# Designing a minibinder against FKBP17-3

Our target is the FKBP-type domain of the chloroplastic peptidyl-prolyl cis-trans isomerase FKBP17-3 from Arabidopsis thaliana.

Here is its sequence: GYLVVFDVKGQVHGTEQVFVDTFGGKGKSLAMVMDSRPYSKGLCQGIEHVLRSMKAGGKRRVIIPPSLGFGDRNVEFGQGLEIPPSATLDYIIEVDTVY

And here is our starting minibinder: QKLLKSIELNRLVFRLLKKIKNPKKVKKRLSSLFGAPENPDQLTKNHMVALIAKEIEQKVDGVDIENKNGKIILKLSKKESEKEVEEVLKKLFQ

Modelled complex:
């Protein structure tokens, strides 16, 4: 599948809990290979669907239901950040490059 | 905006991958840097070239990336940029 490089801010919907944020000038952009599973931390099936609809330079805010997010699983990030089971996810995505 | 050197990154990366004892290490480093894919074996050589280009662009001033149908060319505009590109590649391929 093709490769997308993008910036993302992800948080649990309805809270201030941010689990990934690459915006801010010094952050590392992330990449996703389409049709590559399993997904890396902070990325999910819902994000892959959204990225398929986006072009370089595009910026979108999306709300991802648990079925396209992390489902019933607890997902842990470094520094004690956890995404609770059945979380709805709120993302801001900005696509840098599509390869 | 003075062009000093162009490097065809695809050929360079492919040569480096043939020389390295453990090319899987390069895939792991790139996956870790960019957060995907979780299984580094899913990266193709062309994916690796694209990610290496992005790492170089982020780390080295005076580098512009040109992509002509999958051929990725580094356009160097500063004298010190070539040495810095070499340092990035050395770290990725060590």
């Amino acid at each position: 599948g093709y490769l997308v490089v993008f910036d993302v801010k992800g948080q649990v919907h309805g809270t201030e809990q941010v689990f990934v944020d690459t915006f801010g000038g010094k952050g590392k952009s992330l990449a996703m290979v389409m049709d590559s599973r399993p997904y890396s931390k902070g990325l999910c099936q819902g994000i892959e669907h959204v990225l398929r609809s986006m072009k370089a330079g595009g910026k979108r805010r999306v709300i991802i239901p648990p079925s396209l997010g992390f489902g019933d699983r607890n997902v842990e990030f470094g520094q004690g950040l956890e995404i609770p089971p059945s979380a709805t996810l709120d993302y801001i995505i900005e696509v840098d490059t599509v390869y | 905006q003075k062009l000093l050197k162009s490097i065809e990154l695809n050929r360079l990366v492919f040569r480096l991958l043939k020389k390295i004892k453990n090319p899987k290490k390069v895939k792991k480093r790139l996956s870790s840097l960019f957060g995907a894919p979780e299984n580094p074996d899913q990266l193709t050589k062309n994916h690796m070239v694209a990610l290496i280009a992005k790492e170089i662009e982020q780390k080295v001033d005076g580098v512009d990336i040109e992509n002509k149908n999958g051929k990725i060319i580094l356009k160097l505009s500063k004298k010190e940029s070539e040495k810095e590109v070499e340092e990035v590649l050395k770290k990725l391929f060590q």

Every structure and every change in binding we discuss is computed, not measured.

## Gln42His

We begin in a binder loop, with Gln42His. The glutamine rests against the target's Ser36 and hydrogen-bonds to the backbone of its Arg37.

With this swap, binding is expected to increase over the starting design, so the variant becomes our running best. The histidine gives up the Arg37 bond, but it both touches Ser36 and hydrogen-bonds to it. Perhaps a ring, being less flexible than glutamine, costs less to hold in place.

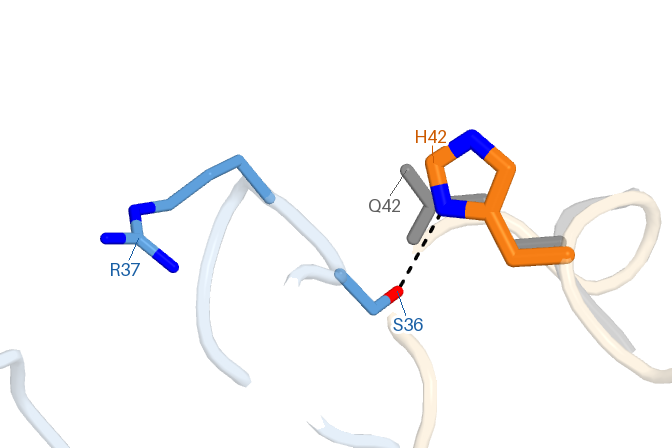
Gln42His beside the target's Ser36 and Arg37, with the old side chain in gray, the new one in orange and target residues in blue. Dashes in these pictures mark polar contacts in a single prediction; the description keeps to bonds found in a majority of the models.

## Leu33Trp, Gly35Tyr and His47Ala

Now we combine Leu33Trp, Gly35Tyr and His47Ala. Leu33, in the binder's second helix, touches target Lys28, and the loop residue Gly35 bonds through its backbone to target Ser40. His47, in the third helix, bonds to the backbone of target Gly1 and lies against target Leu3 and Val33.

Introducing these swaps sharply lowers the predicted affinity, and we drop them. No reliable bound arrangement emerges, so we have no new contacts to inspect. The large aromatics may crowd the interface while alanine removes an anchor, but we cannot separate the effects.

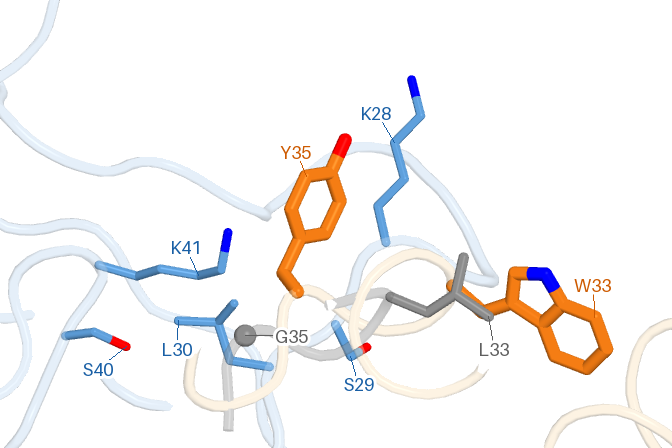
Gly35Tyr and Leu33Trp, with the target's Lys28, Leu30, Ser40 and Lys41.

## Gln58Asn

Gln58Asn shortens a side chain in the binder's third helix by one carbon. The glutamine hydrogen-bonds to the target's Lys28.

This variant is predicted to bind more tightly, and we carry it forward. Asn58 settles against target Gly27, while target Lys28 loses its contacts with binder Leu33 and Phe34 and its salt bridge to binder Glu55. In exchange, binder Phe34 meets target Ala31, and binder Glu38 bonds to target Ser40. Binder Glu57 also approaches the like-charged target Asp96. The gain may come from a general resettling, though such mixed changes offer no clear explanation.

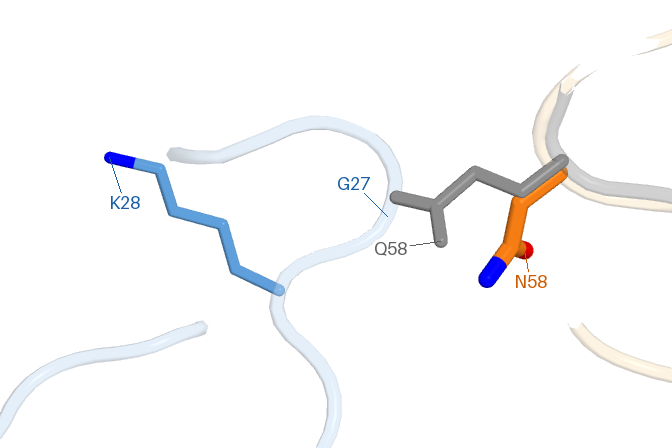
Gln58Asn next to the target's Gly27 and Lys28.

## Glu38Lys

What happens if we reverse a charge in the binder's loop, with Glu38Lys? The glutamate leans on target Pro38 and has that hydrogen bond to target Ser40.

Binding is expected to stay about level with the running best, so we keep the glutamate. Lysine still reaches Pro38 but loses the bond. In this version of the loop, neither the bond nor the negative charge appears essential.

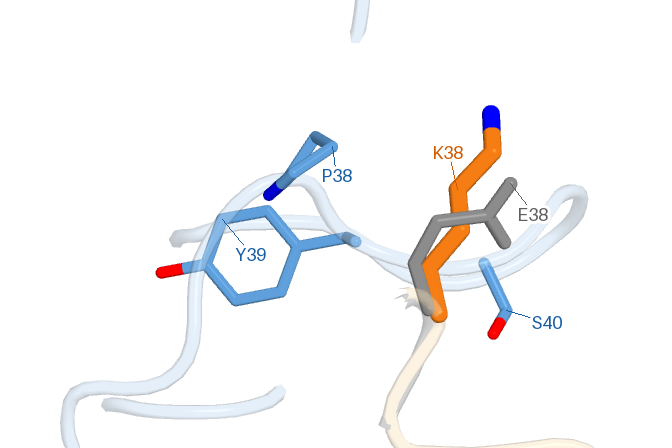
Glu38Lys with the target's Pro38, Tyr39 and Ser40.

## Ala50Lys

Back in the binder's third helix, Ala50Lys replaces a methyl group that sits against the target's Tyr99.

Introducing the lysine lowers the modelled affinity, and alanine stays. The longer side chain touches both Leu3 and Tyr99 of the target. Elsewhere, binder Asn58 gains a backbone hydrogen bond to target Lys26, and binder Glu38 loses its bond to target Ser40. So added contact need not help. A plausible cost is placing a charged group, which prefers water, beside a largely nonpolar patch.

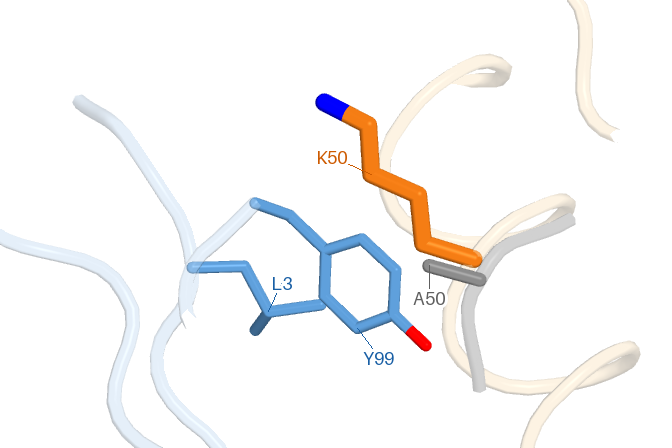
Ala50Lys beside the target's Leu3 and Tyr99.

## Phe34Ser, Ala36Trp and Pro37Asn

Next come Phe34Ser, Ala36Trp and Pro37Asn, where the binder's second helix runs into the loop. Phe34 lies against target Ala31, and their backbones hydrogen-bond. Ala36 only grazes target Ala31, Met32 and Ser40, while Pro37 rests on target Val33.

The prediction here is much looser binding, with no trustworthy placement of the binder, so we set the variant aside. Tryptophan may be too large for the site, or losing the phenylalanine and proline may unsettle the local fold. Any of these swaps could be responsible.

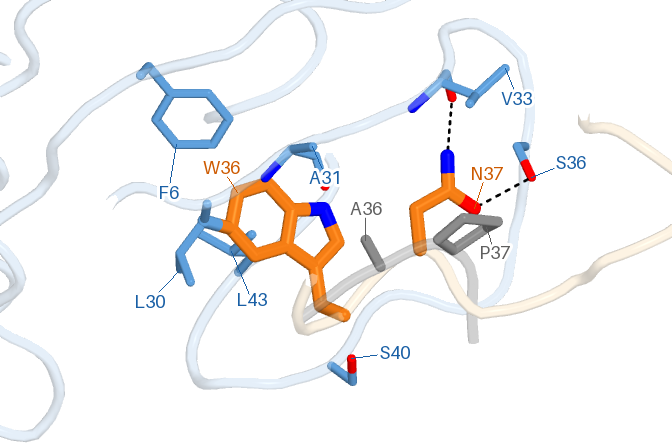
Ala36Trp and Pro37Asn among the target's Phe6, Ala31, Val33, Ser40 and Leu43.

## Lys54Thr

Now consider Lys54Thr, in the binder's third helix. The lysine lies against target Val5 and forms a salt bridge with target Asp96.

With threonine in place, binding is expected to decrease relative to the running best, so we retain lysine. Threonine only brushes target Val5 and Tyr99, the salt bridge is gone, and binder Glu38 again loses its bond to target Ser40. The likely reading is that this position needs reach and positive charge to engage the aspartate.

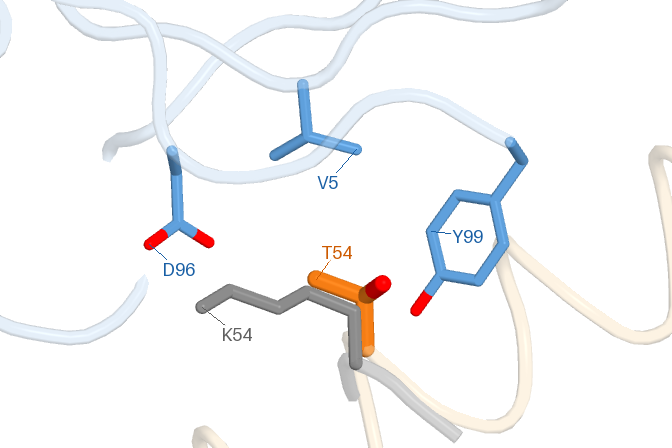
Lys54Thr with the target's Val5, Asp96 and Tyr99.

## Gly35Pro

Gly35Pro changes the binder's loop glycine on its own. Recall that its backbone hydrogen-bonds to the target's Ser40.

Introducing proline greatly lowers the computed affinity, and we keep glycine. The proline meets target Lys28, Leu30 and Lys41, but the Ser40 bond disappears. Binder Phe34 loses both its backbone bond and its packing with target Ala31, and binder Glu38 leaves target Pro38. Proline has no backbone NH and a tightly restricted geometry, so it probably prevents a loop shape that glycine allows.

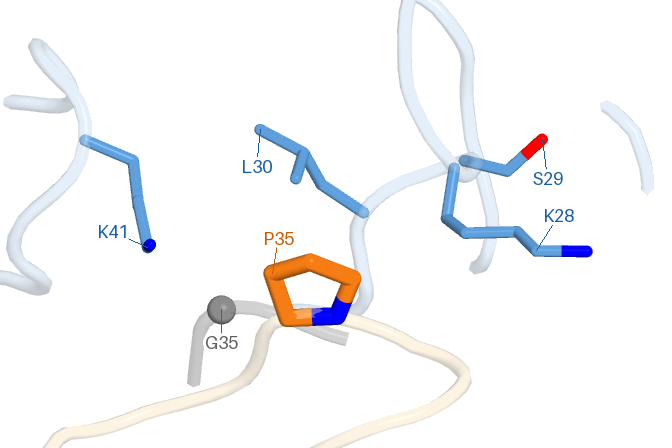
Gly35Pro near the target's Lys28, Ser29, Leu30 and Lys41.

## Pro37Val, Leu51Ile and Ile72Lys

This variant spreads its swaps around the binder: Pro37Val in the loop, Leu51Ile in the third helix and Ile72Lys in the third strand. The old residues touch the target's Val33, Leu3 and Tyr99, respectively.

It is predicted to bind far more loosely, and the running best stands. Ile51 still contacts target Leu3, but Val37 only skims target Ala31, and Lys72 finds no lasting partner. The whole binder shifts. Its Ser32, Phe34 and Gly35 pick up target Lys28, Val5 and Ser29, while the backbone bonds to target Ala31 and Ser40 break. Lost nonpolar contacts may let it slide, though we cannot blame a particular swap.

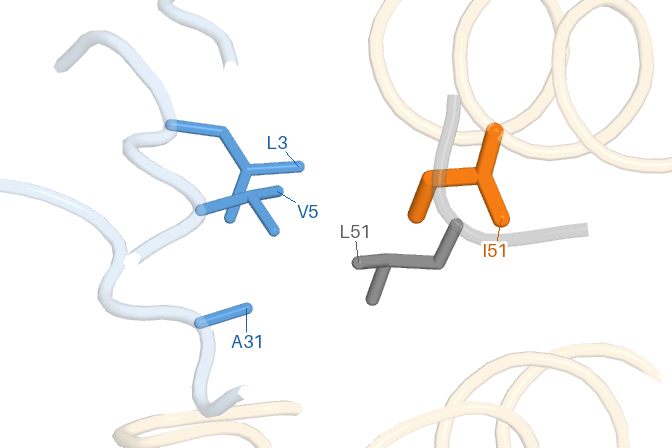
Leu51Ile with the target's Leu3, Val5 and Ala31.

## Ser31Val, Pro37Gln and Asn67Lys

Here we take Ser31Val, Pro37Gln and Asn67Lys together. Ser31, in the binder's second helix, has no stable contact with the target. Pro37 rests on target Val33, and Asn67, in the second strand, just brushes target Tyr99.

With these swaps, binding is expected to increase, and we have a new running best. Gln37 nestles among the target's Met32, Val33, Ser36, Pro38 and Tyr39. It hydrogen-bonds to the backbones of Val33 and Ser36, and its own backbone bonds to target Ser40. Lys67 bonds to the backbone of target Val98 and lies on Tyr99, while Val31 grazes target Lys41.

The neighbours respond too. The backbones of binder Ser32 and Gly35 bond to target Lys41, and binder Ala36 pairs backbones with target Ala31, although binder Phe34, Glu38 and Lys54 each give up some contact. Glutamine's amide can both donate and accept hydrogen bonds, which suits exposed backbone. That makes it our likeliest explanation, but this variant does not isolate it.

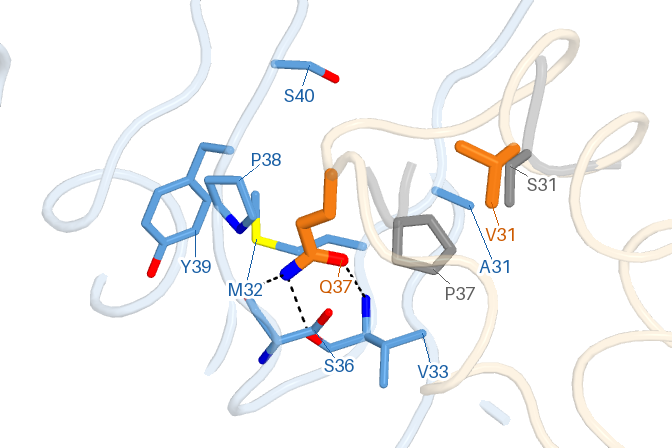
Pro37Gln and Ser31Val, with the target's Met32, Val33, Ser36, Pro38, Tyr39 and Ser40.

## Lys2Ser, Leu3Ile and Ile20Ser

We turn to Lys2Ser, Leu3Ile and Ile20Ser, all in binder loops. None of the old residues holds a contact with the target.

Introducing them leaves the predicted affinity about where it is, and we do not adopt them. The replacements make no lasting contact either, which is presumably why they matter so little.

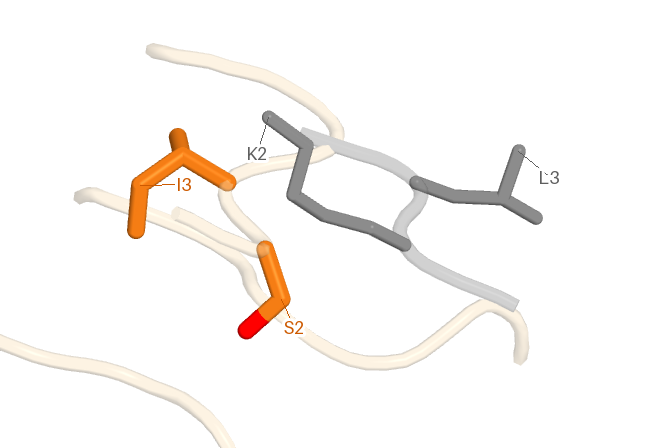
Binder swaps Lys2Ser and Leu3Ile, with the old binder overlaid on the new pose and no target residue near enough to draw.

## Gln37Lys, Glu38Phe and His42Gln

Now take Gln37Lys, Glu38Phe and His42Gln in the binder's interface loop. Gln37 has its bonds to target Val33, Ser36 and Ser40. Glu38 now pairs backbones with target Pro38 and touches both it and Ser40, while His42 bonds to target Ser36.

This combination is modelled as binding much more loosely, so we leave it behind. Lys37 touches target Tyr39 and Ser40, Phe38 meets target Val33, and Gln42 rests on target Ser36, all without the old hydrogen bonds. The recently gained backbone bonds to target Lys41 and Ala31 also vanish. Packing alone seems a poor substitute for that network, although the blame may be shared.

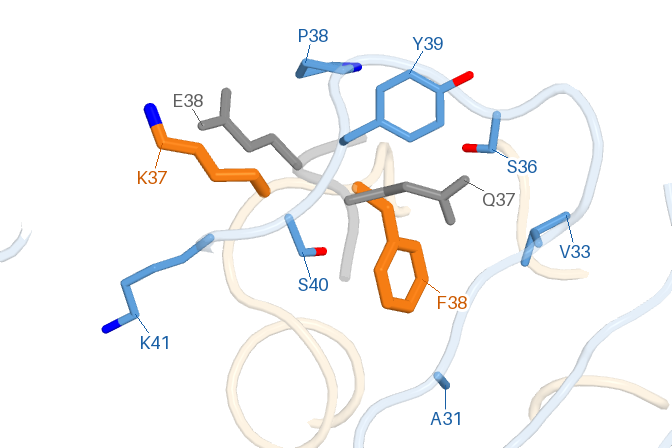
Gln37Lys and Glu38Phe among the target's Val33, Ser36, Pro38, Tyr39 and Ser40.

## Ser6Ala, Gln37Lys and Glu55Tyr

Gln37Lys now appears with Ser6Ala, in the binder's first strand, and Glu55Tyr, in its third helix. Of the old residues, only Gln37 engages the target, along the stretch from Met32 to Ser40.

Binding is expected to fall far below the running best, which we keep. Ala6 and Tyr55 have no steady partners, and Lys37 hardly reaches target Pro38 and Ser40. Binder Gly35 loses its bond to target Lys41, and binder Ala36 loses its hold on target Met32 and Ser40. Suspicion falls on the lysine, which cannot reproduce an amide's bonding pattern, though the other swaps could act through the fold.

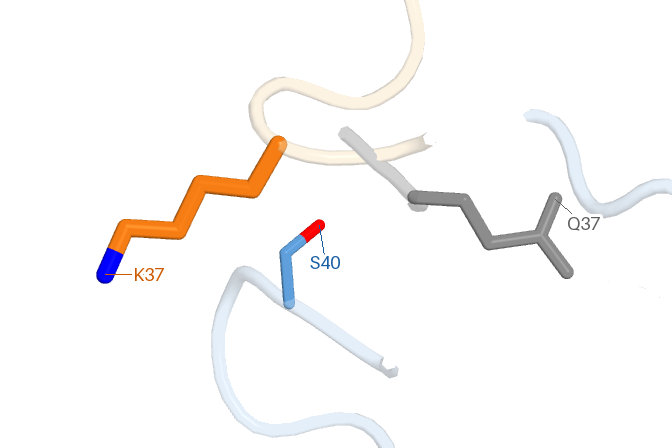
Gln37Lys near the target's Ser40, with the old binder overlaid on the new pose.

## Lys2Ser

Here is Lys2Ser alone, near the binder's amino terminus, where the lysine has no regular partner on the target.

Introducing serine keeps the computed affinity about the same, and the running best is unchanged. Serine does not engage the target either, so this position appears to contribute little.

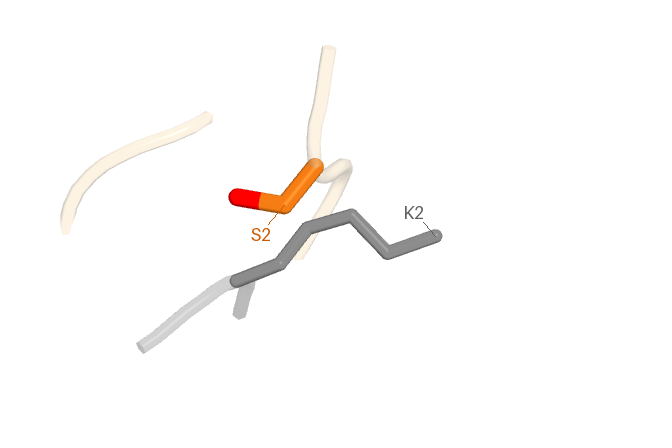
Lys2Ser, with the old binder superimposed on the new pose and no target residue close enough to show.

## Asp64Lys

Asp64Lys reverses a charge in the binder's second strand. The aspartate makes no sustained contact with the target.

The variant is predicted to bind much like the running best, and we stay with aspartate. Lysine finds no partner either, suggesting that the target is largely indifferent to the charge here.

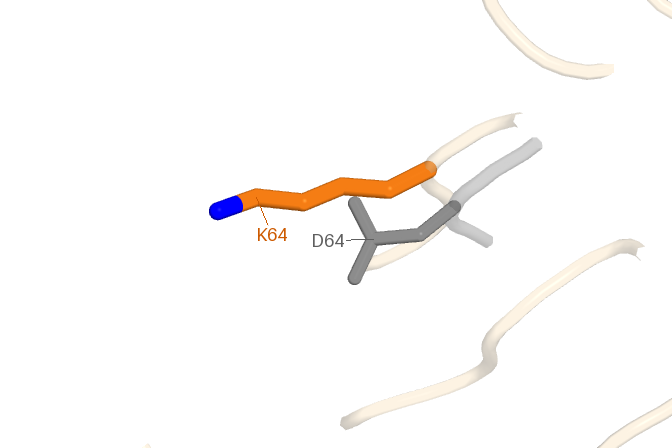
Asp64Lys, with no target residue near enough to be drawn.

## Lys67Asn

Lys67Asn restores the starting residue in the binder's second strand. The lysine bonds to the backbone of target Val98 and lies against target Tyr99.

With asparagine back, binding is expected to stay roughly level, so lysine remains in the running best. Asn67 merely grazes Tyr99, which makes the lysine's contacts look dispensable. The earlier joint gain therefore probably comes from Pro37Gln, Ser31Val or both, with the contacts pointing toward glutamine.

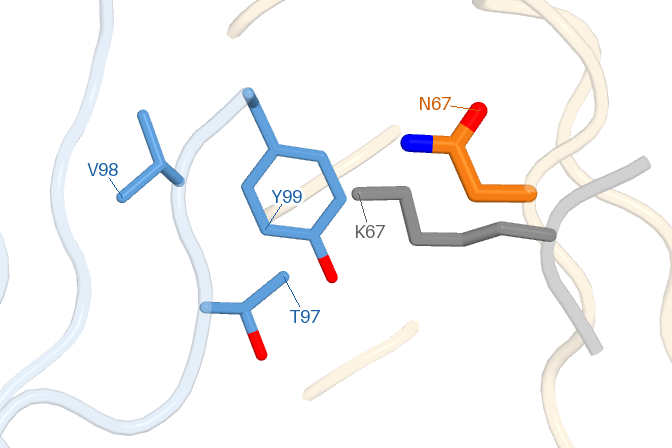
Lys67Asn beside the target's Thr97, Val98 and Tyr99.

## Glu38Val

We return to the binder's loop with Glu38Val. The glutamate pairs backbones with target Pro38 and rests against both Pro38 and Ser40.

Introducing valine steeply lowers the predicted affinity, and glutamate stays. Val38 keeps no stable contact. Binder Ser32 and Gly35 lose their bonds to target Lys41, and binder Ala36 loses its bond to target Ala31, although binder Lys54 regains target Val5.

Remember that lysine is tolerated here in the earlier loop, so charge alone is a doubtful explanation. Valine branches right beside the backbone and may distort a shape that longer side chains permit. The loop may also be more demanding with Gln37 in it.

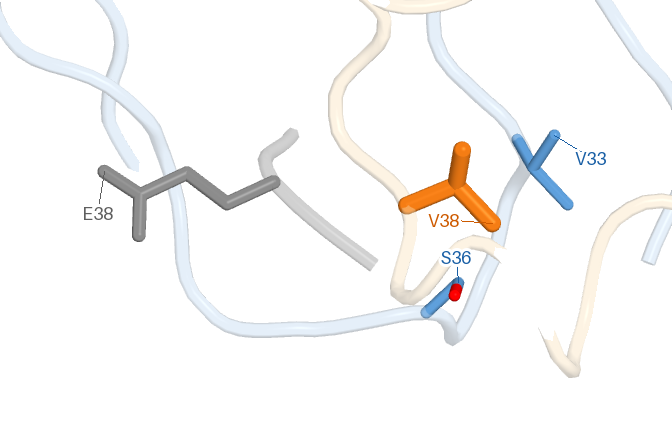
Glu38Val with the target's Val33 and Ser36, the old binder laid over the new pose.

## The overall best design

Our overall best carries Ser31Val, Pro37Gln, Gln42His, Gln58Asn and Asn67Lys. It is predicted to bind far better than the starting design, and its interface is modelled with confidence.

Here is its sequence: QKLLKSIELNRLVFRLLKKIKNPKKVKKRLVSLFGAQENPDHLTKNHMVALIAKEIENKVDGVDIEKKNGKIILKLSKKESEKEVEEVLKKLFQ

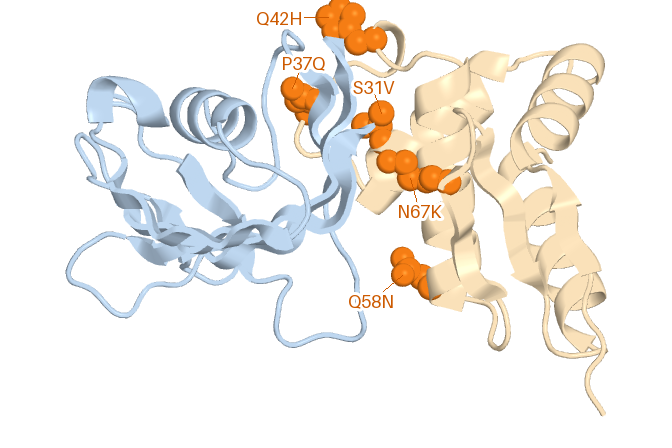
The whole final complex, with the target in pale blue, the binder in pale orange and side chains that differ from the start as orange spheres.

## What this target wants from a binder

Above all, the predictions favor a binder segment from Ser32 to Glu38 whose backbone hydrogen-bonds to the target's Ala31, Pro38, Ser40 and Lys41. That goes with glycine at binder position 35, a small alanine at 36 tucked against target Phe6, Met32 and Leu43, a glutamine amide at 37, and a long side chain such as glutamate at 38. Nearby, they prefer histidine at 42, bonding to target Ser36.

Along the binder's third helix, they favor a small residue at 50 against target Tyr99, a long positive one at 54 for target Asp96, and asparagine over glutamine at 58. Binder His47 and the nonpolar Leu51 and Ile72 cover target Val33, Leu3 and Tyr99, though none is tested alone.

The predictions disfavor proline at binder position 35, valine at 38, lysine at 50 and threonine at 54. Combined swaps also warn, less directly, against lysine at 37 and bulky aromatics at 35 or 36. Variants that change only residues outside the interface make little difference, while every large predicted loss includes a swap in binder positions 35 to 38. So the first thing to preserve is that loop's shape and its hydrogen bonds.